The target is a LysR-family regulatory helix-turn-helix protein from Acinetobacter bohemicus.

Target sequence: MQLNALRYFVMVATTGSFAATAKHFQVPPSSVSRFISGLEQEIGQQLFYRNTRSVRLTEIGENTMSKLGMYLILLISLTSRLQVRVLV

Starting nanobody, numbered sequentially along the chain: EVQLVESGGGLVQPGGSLRLSCAASGRGAIYIYMGWFRQAPGQEREFVALIRRRSGGADYSDSAKGRFTISRDNAKNTVYLQMNSLKPEDTGVYFCAALVFLDDIELYWGQGTQVTVSS

A model of the two together, with the target as the first chain:
Amino acid sequence: MQLNALRYFVMVATTGSFAATAKHFQVPPSSVSRFISGLEQEIGQQLFYRNTRSVRLTEIGENTMSKLGMYLILLISLTSRLQVRVLV
Amino acid sequence: EVQLVESGGGLVQPGGSLRLSCAASGRGAIYIYMGWFRQAPGQEREFVALIRRRSGGADYSDSAKGRFTISRDNAKNTVYLQMNSLKPEDTGVYFCAALVFLDDIELYWGQGTQVTVSS
């Protein structure tokens, strides 16, 4: 799984803006769109509605966001050596 | 930088209730998730509940479903965990967590608050 695709998905879902996401990560807006579309292809479902004036998550997009939080925190916690704090 | 301050822990009898609070402070952060993990003696830290700042969408561990409710007050940058029907196996240190955007995606933890469920 592309880590950048997850980071872009999370920020678009949080900010409601592809443009703000692209600016934050200092990448072209087409890169944000391409990585998110690639993620949608991998899961076989759309995460954002097409043809809306505002950025809106689909039901699958909402569920994905809700479930990603636990996994992201666990992954970051392992790299920050959560278990090492117990040894100190 | 983000700081998280938990409160509301304590000693309670089985079947009792507690309400934990976690107040977040810090400028410039865009909050993605806030929530709770817990750690019992001799165990790894485990997921309890998480809520999205924007939508209020919540996710719960299997052990929390039906007994615990996570909620938020975005104006106060605070999340709450209402814990009902507490059991001895709920005993542990409850840590507030926040996943935020600052320069990148960053994770912050509080110091933890002790919850003890014992007769």

However plausible, all structures and binding effects described here are computed rather than measured.

The first mutant, I30->K/D103->T, is predicted to bind far more weakly than the starting design, which remains the incumbent. Originally, I30 in CDR1 grazes target T14 and T15, and the backbone of D103 in CDR3 hydrogen-bonds to target H24. The mutant cannot be placed reliably on the target, and neither substitution can be blamed alone.

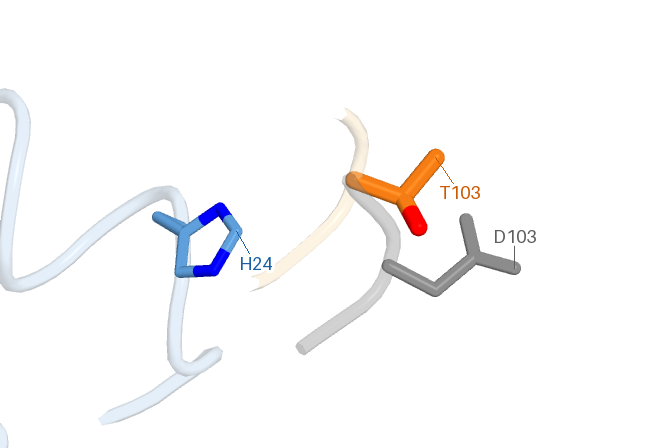
D103->T beside target H24, with the old side chain gray, the new one orange and the target residue blue. Dashes in these pictures mark polar contacts in a single prediction; the discussion ignores those that don't recur across predictions.

For R54->A/G57->R, the prediction is improved binding. In CDR2, A54 gives up a hydrogen bond to the backbone of target T14, while R57 adds a salt bridge to target E62 and a hydrogen bond to target N63. Arginine probably serves better beside this acidic residue, although the substitutions are not tested separately. Both are carried forward.

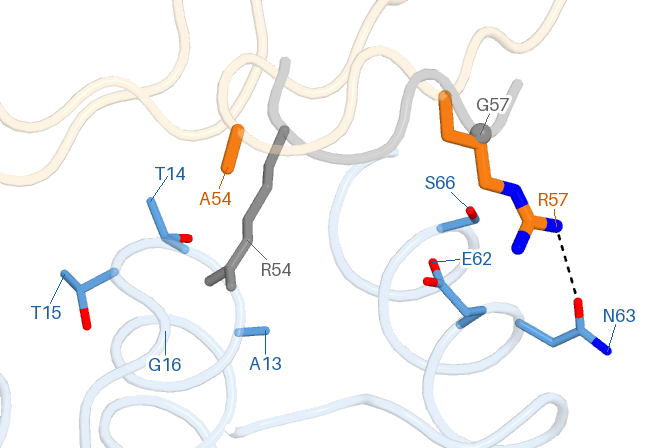
R54->A/G57->R with target T14, E62, N63 and S66.

The Y33->H mutant is expected to bind less tightly than the incumbent. Histidine preserves the hydrogen bond to the backbone of target M65 and the packing against target G69, so the contacts do not explain the decline.

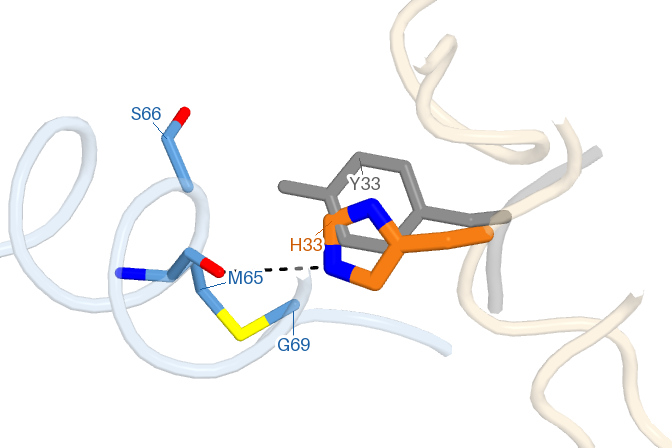
Y33->H with target M65, S66 and G69.

In terms of predicted binding, D59->Q makes the binder superior, and it is retained. Glutamine only brushes target S66 and M70, but binder R57 gains a salt bridge to target E59, and binder R52 a hydrogen bond to the backbone of target A13. Removing a negative charge may help CDR2 settle against an acidic surface.

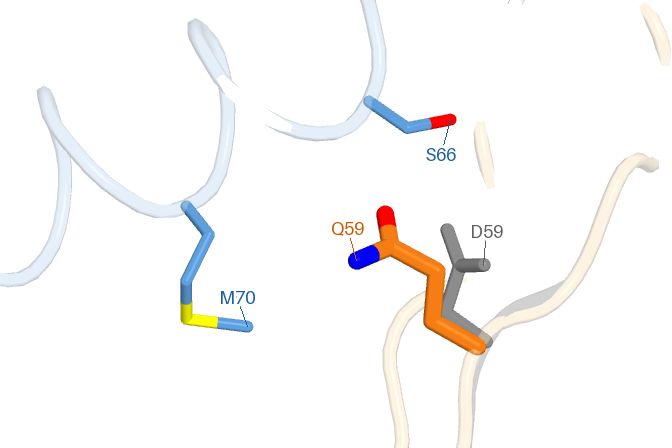
D59->Q with target S66 and M70.

Modelled binding after I32->K/Y33->F is far worse than the incumbent's, and no dependable pose emerges. Lysine brings charge to a position that lay against target V10, while phenylalanine lacks the hydroxyl available for bonding to the backbone of target M65. Either could be responsible.

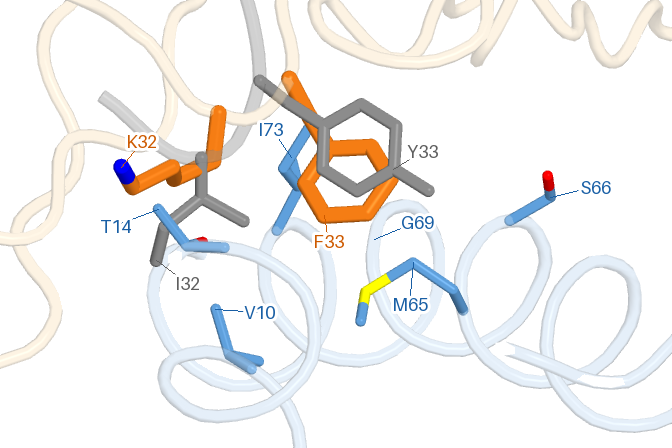
I32->K/Y33->F with target V10, T14, M65 and G69.

With Y33->F/L107->G, predicted binding drops sharply. F33 still covers target G69 but loses the hydrogen bond to target M65. G107 gains a backbone hydrogen bond with target V84, yet surrenders leucine's packing against target I73, I76 and S77. Both losses plausibly contribute.

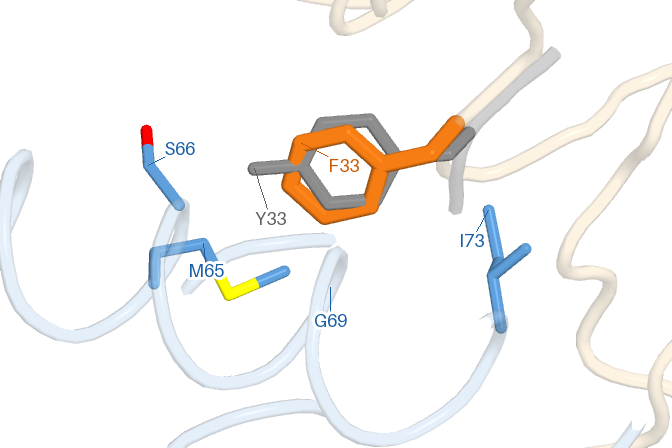
Y33->F with target M65, S66, G69 and I73.

For R52->M, computed binding is essentially unchanged, and the incumbent keeps its arginine. Methionine forfeits the salt bridge to target E62 and the hydrogen bond to target A13, but rests against target A13 and M65. That packing, with a new hydrogen bond from binder Q59 to the backbone of target S66, may compensate.

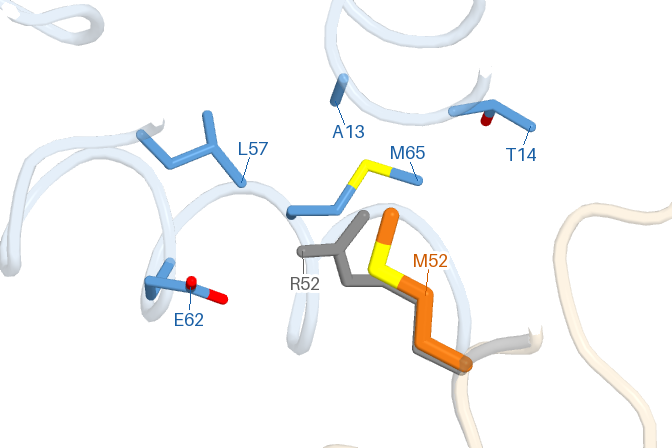
R52->M with target A13, E62 and M65.

The I32->G/L102->W mutant is predicted to bind much less tightly. W102 engages target H24 through packing and a backbone hydrogen bond, where leucine hardly reached it. G32, however, loses contact with target V10, and binder R52 and R57 lose their links to target A13 and E59, respectively. Glycine may loosen CDR1, though the bulky tryptophan could also be at fault.

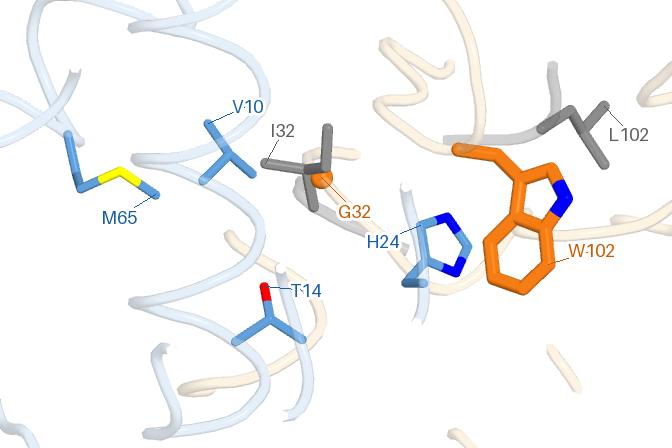
I32->G/L102->W with target V10, T14 and H24.

In terms of modelled binding, F101->L/I105->L leaves the binder far inferior. In the incumbent, F101 lies against target V10 and M11, and I105 against target L72. The mutant has no trustworthy pose despite remaining hydrophobic, which suggests that shape matters at one or both positions.

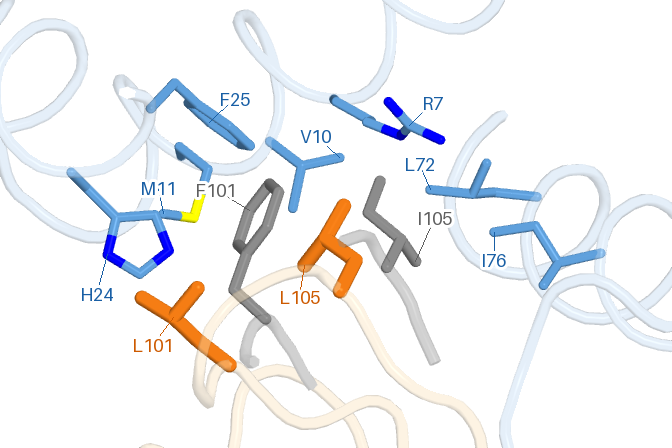
F101->L/I105->L with target V10, M11, F25 and L72.

Binding after Y33->N/D104->E is computed to be worse. E104 preserves the salt bridge to target R7, whereas the short N33 loses the hydrogen bond to target M65 and scarcely reaches target G69. This points toward the missing tyrosine, without excluding a cost from glutamate.

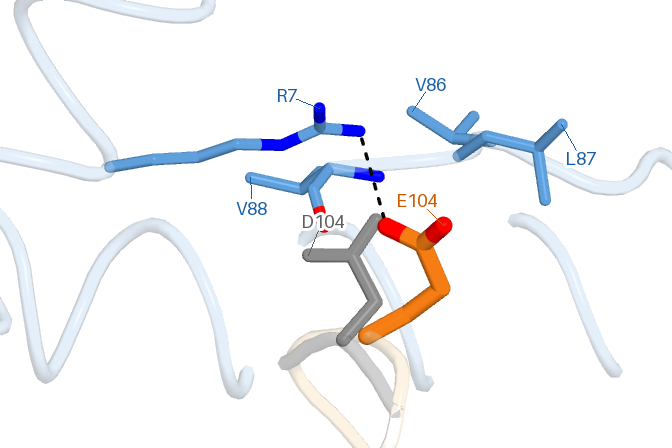
D104->E with target R7, V86, L87 and V88.

With L50->F, predicted binding goes down. Phenylalanine retains leucine's contact with target I73 and adds target M70, so no lost contact accounts for the result. A rigid ring may fit less comfortably against this helix.

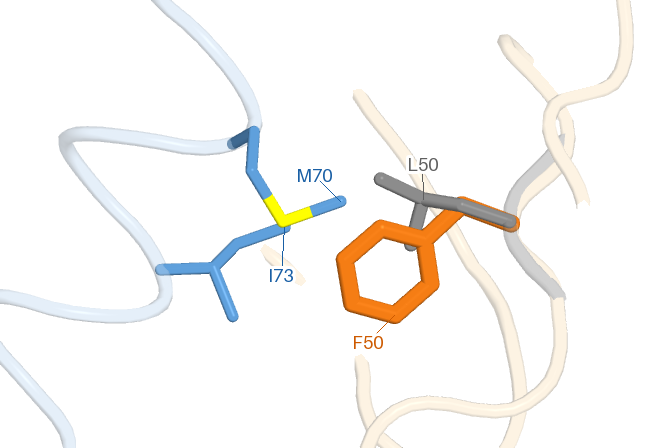
L50->F with target M70 and I73.

For Y31->F, the prediction is weakened binding. Both residues merely skim target T14, but binder F101 moves off target V10 toward H24, and the CDR2 links to target A13 and E59 disappear. The hydroxyl may therefore act indirectly, through loop conformation.

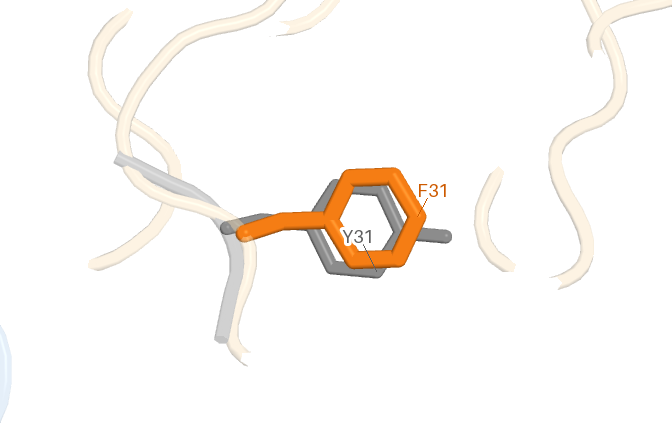
Y31->F, with no target residue near enough to be drawn.

The I105->Y mutant is expected to bind more tightly and becomes the incumbent. Isoleucine packed only against target L72. Tyrosine keeps that contact, extends to target R7, V10, M11 and F25, and hydrogen-bonds to the backbone of target R7 and M11. A large ring with a polar tip appears well suited to this mostly hydrophobic site with accessible backbone. Meanwhile, binder I32 moves from target V10 to T14, and binder F37 from target I73 to V84.

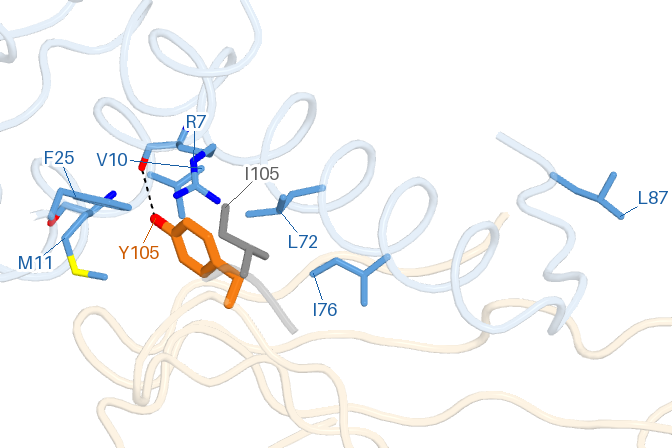
I105->Y with target R7, V10, M11, F25 and L72.

In terms of predicted binding, I30->T/Y105->L makes the binder greatly inferior. T30 loses isoleucine's packing against target H24, and L105 reaches only target L72 and V88, without tyrosine's hydrogen bonds. The pose also shifts. The decline agrees with the benefit of tyrosine just seen, although threonine's share is unknown.

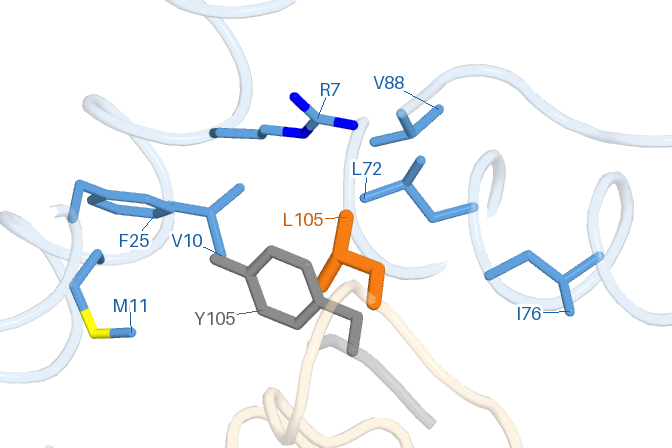
Y105->L with target R7, M11, L72 and V88.

Computed binding after R52->E is worse than the incumbent's. Glutamate stays against target M65 and hydrogen-bonds to target S66, but loses the salt bridge to target E62, which it may repel. The binder shifts, and its framework residues F37, E44 and R45 lose their packing against target loop residues V84, Q83 and L82.

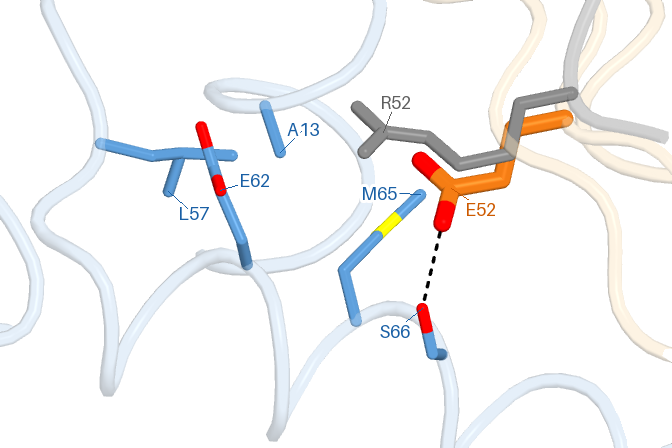
R52->E with target E62, M65 and S66.

With Q59->V, predicted binding falls steeply. In the incumbent, glutamine now hydrogen-bonds to the backbone of target S66. Valine contacts target S66 and M70, but its side chain cannot supply that bond, and the pose shifts with the same loss of framework packing. A neutral hydrogen-bond donor thus seems preferable to either valine or the original aspartate.

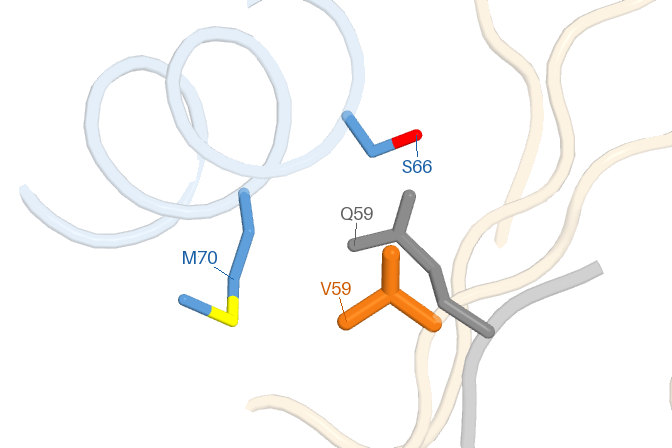
Q59->V with target S66 and M70.

For R52->L, the prediction is severely weakened binding. Leucine sits against target M65 and S66 without a salt bridge to target E62, and the binder again shifts and loses that framework packing. Charge alone cannot explain this, since methionine was tolerated in an earlier incumbent and glutamate costs less. A flexible chain may fit better than leucine's branched bulk.

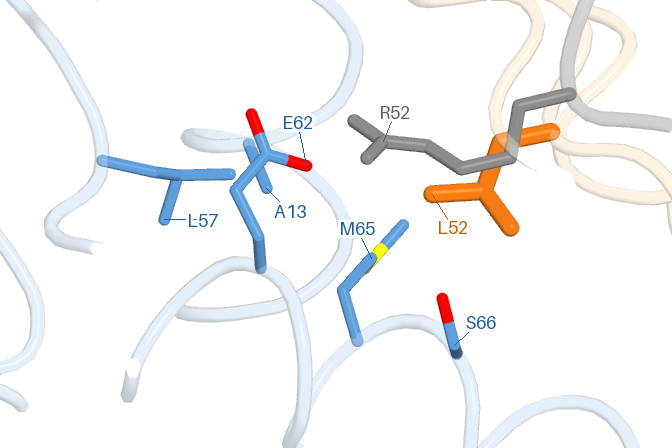
R52->L with target E62, M65 and S66.

The L50->Y mutant is modelled as binding less tightly. Tyrosine keeps the contacts with target M70 and I73, adding target G69 and a hydrogen bond to the backbone of target S66. Yet the pose moves, and the framework packing against target L82 to V84 is lost. Together with the phenylalanine result, this suggests that aromatic bulk is poorly accommodated here.

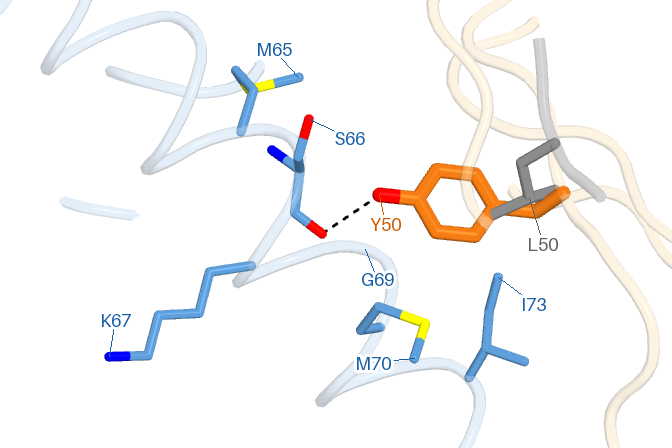
L50->Y with target S66, G69, M70 and I73.

The best design overall carries R54->A/G57->R/D59->Q/I105->Y. It is predicted to bind far better than the starting nanobody, and its interface is modelled with confidence.

Final sequence: EVQLVESGGGLVQPGGSLRLSCAASGRGAIYIYMGWFRQAPGQEREFVALIRRASGRAQYSDSAKGRFTISRDNAKNTVYLQMNSLKPEDTGVYFCAALVFLDDYELYWGQGTQVTVSS

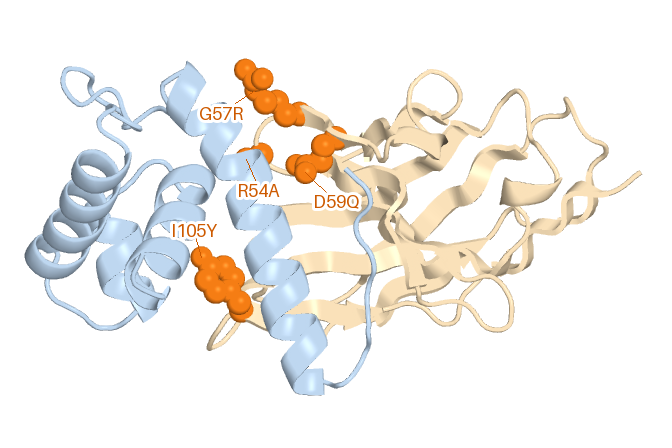
The final complex, with the target pale blue, the binder pale orange and the side chains that differ from the start as orange spheres.

The predictions favor a binder that combines hydrophobic packing with hydrogen bonds to the target's backbone. Tyrosine is preferred at binder position 105, among target R7, V10, M11, F25 and L72, and at position 33, against target M65 and G69. Binder F101 covers target M11, H24 and F25, while binder leucines 50, 99 and 107 gather around target I73. Charges are complementary, with binder R52 and R57 facing the patch formed by target E59 and E62, and binder D104 facing target R7. Binder position 59 favors neutral, polar glutamine.

The predictions disfavor aromatic rings at binder position 50, glutamate or leucine at 52, valine at 59, histidine at 33 and phenylalanine at 31. Replacing binder I30, I32, F101 or L107 also looks risky, though that evidence comes only from paired substitutions. Added local contacts do not ensure better predicted binding, especially when the framework loses its packing against target L82 to V84.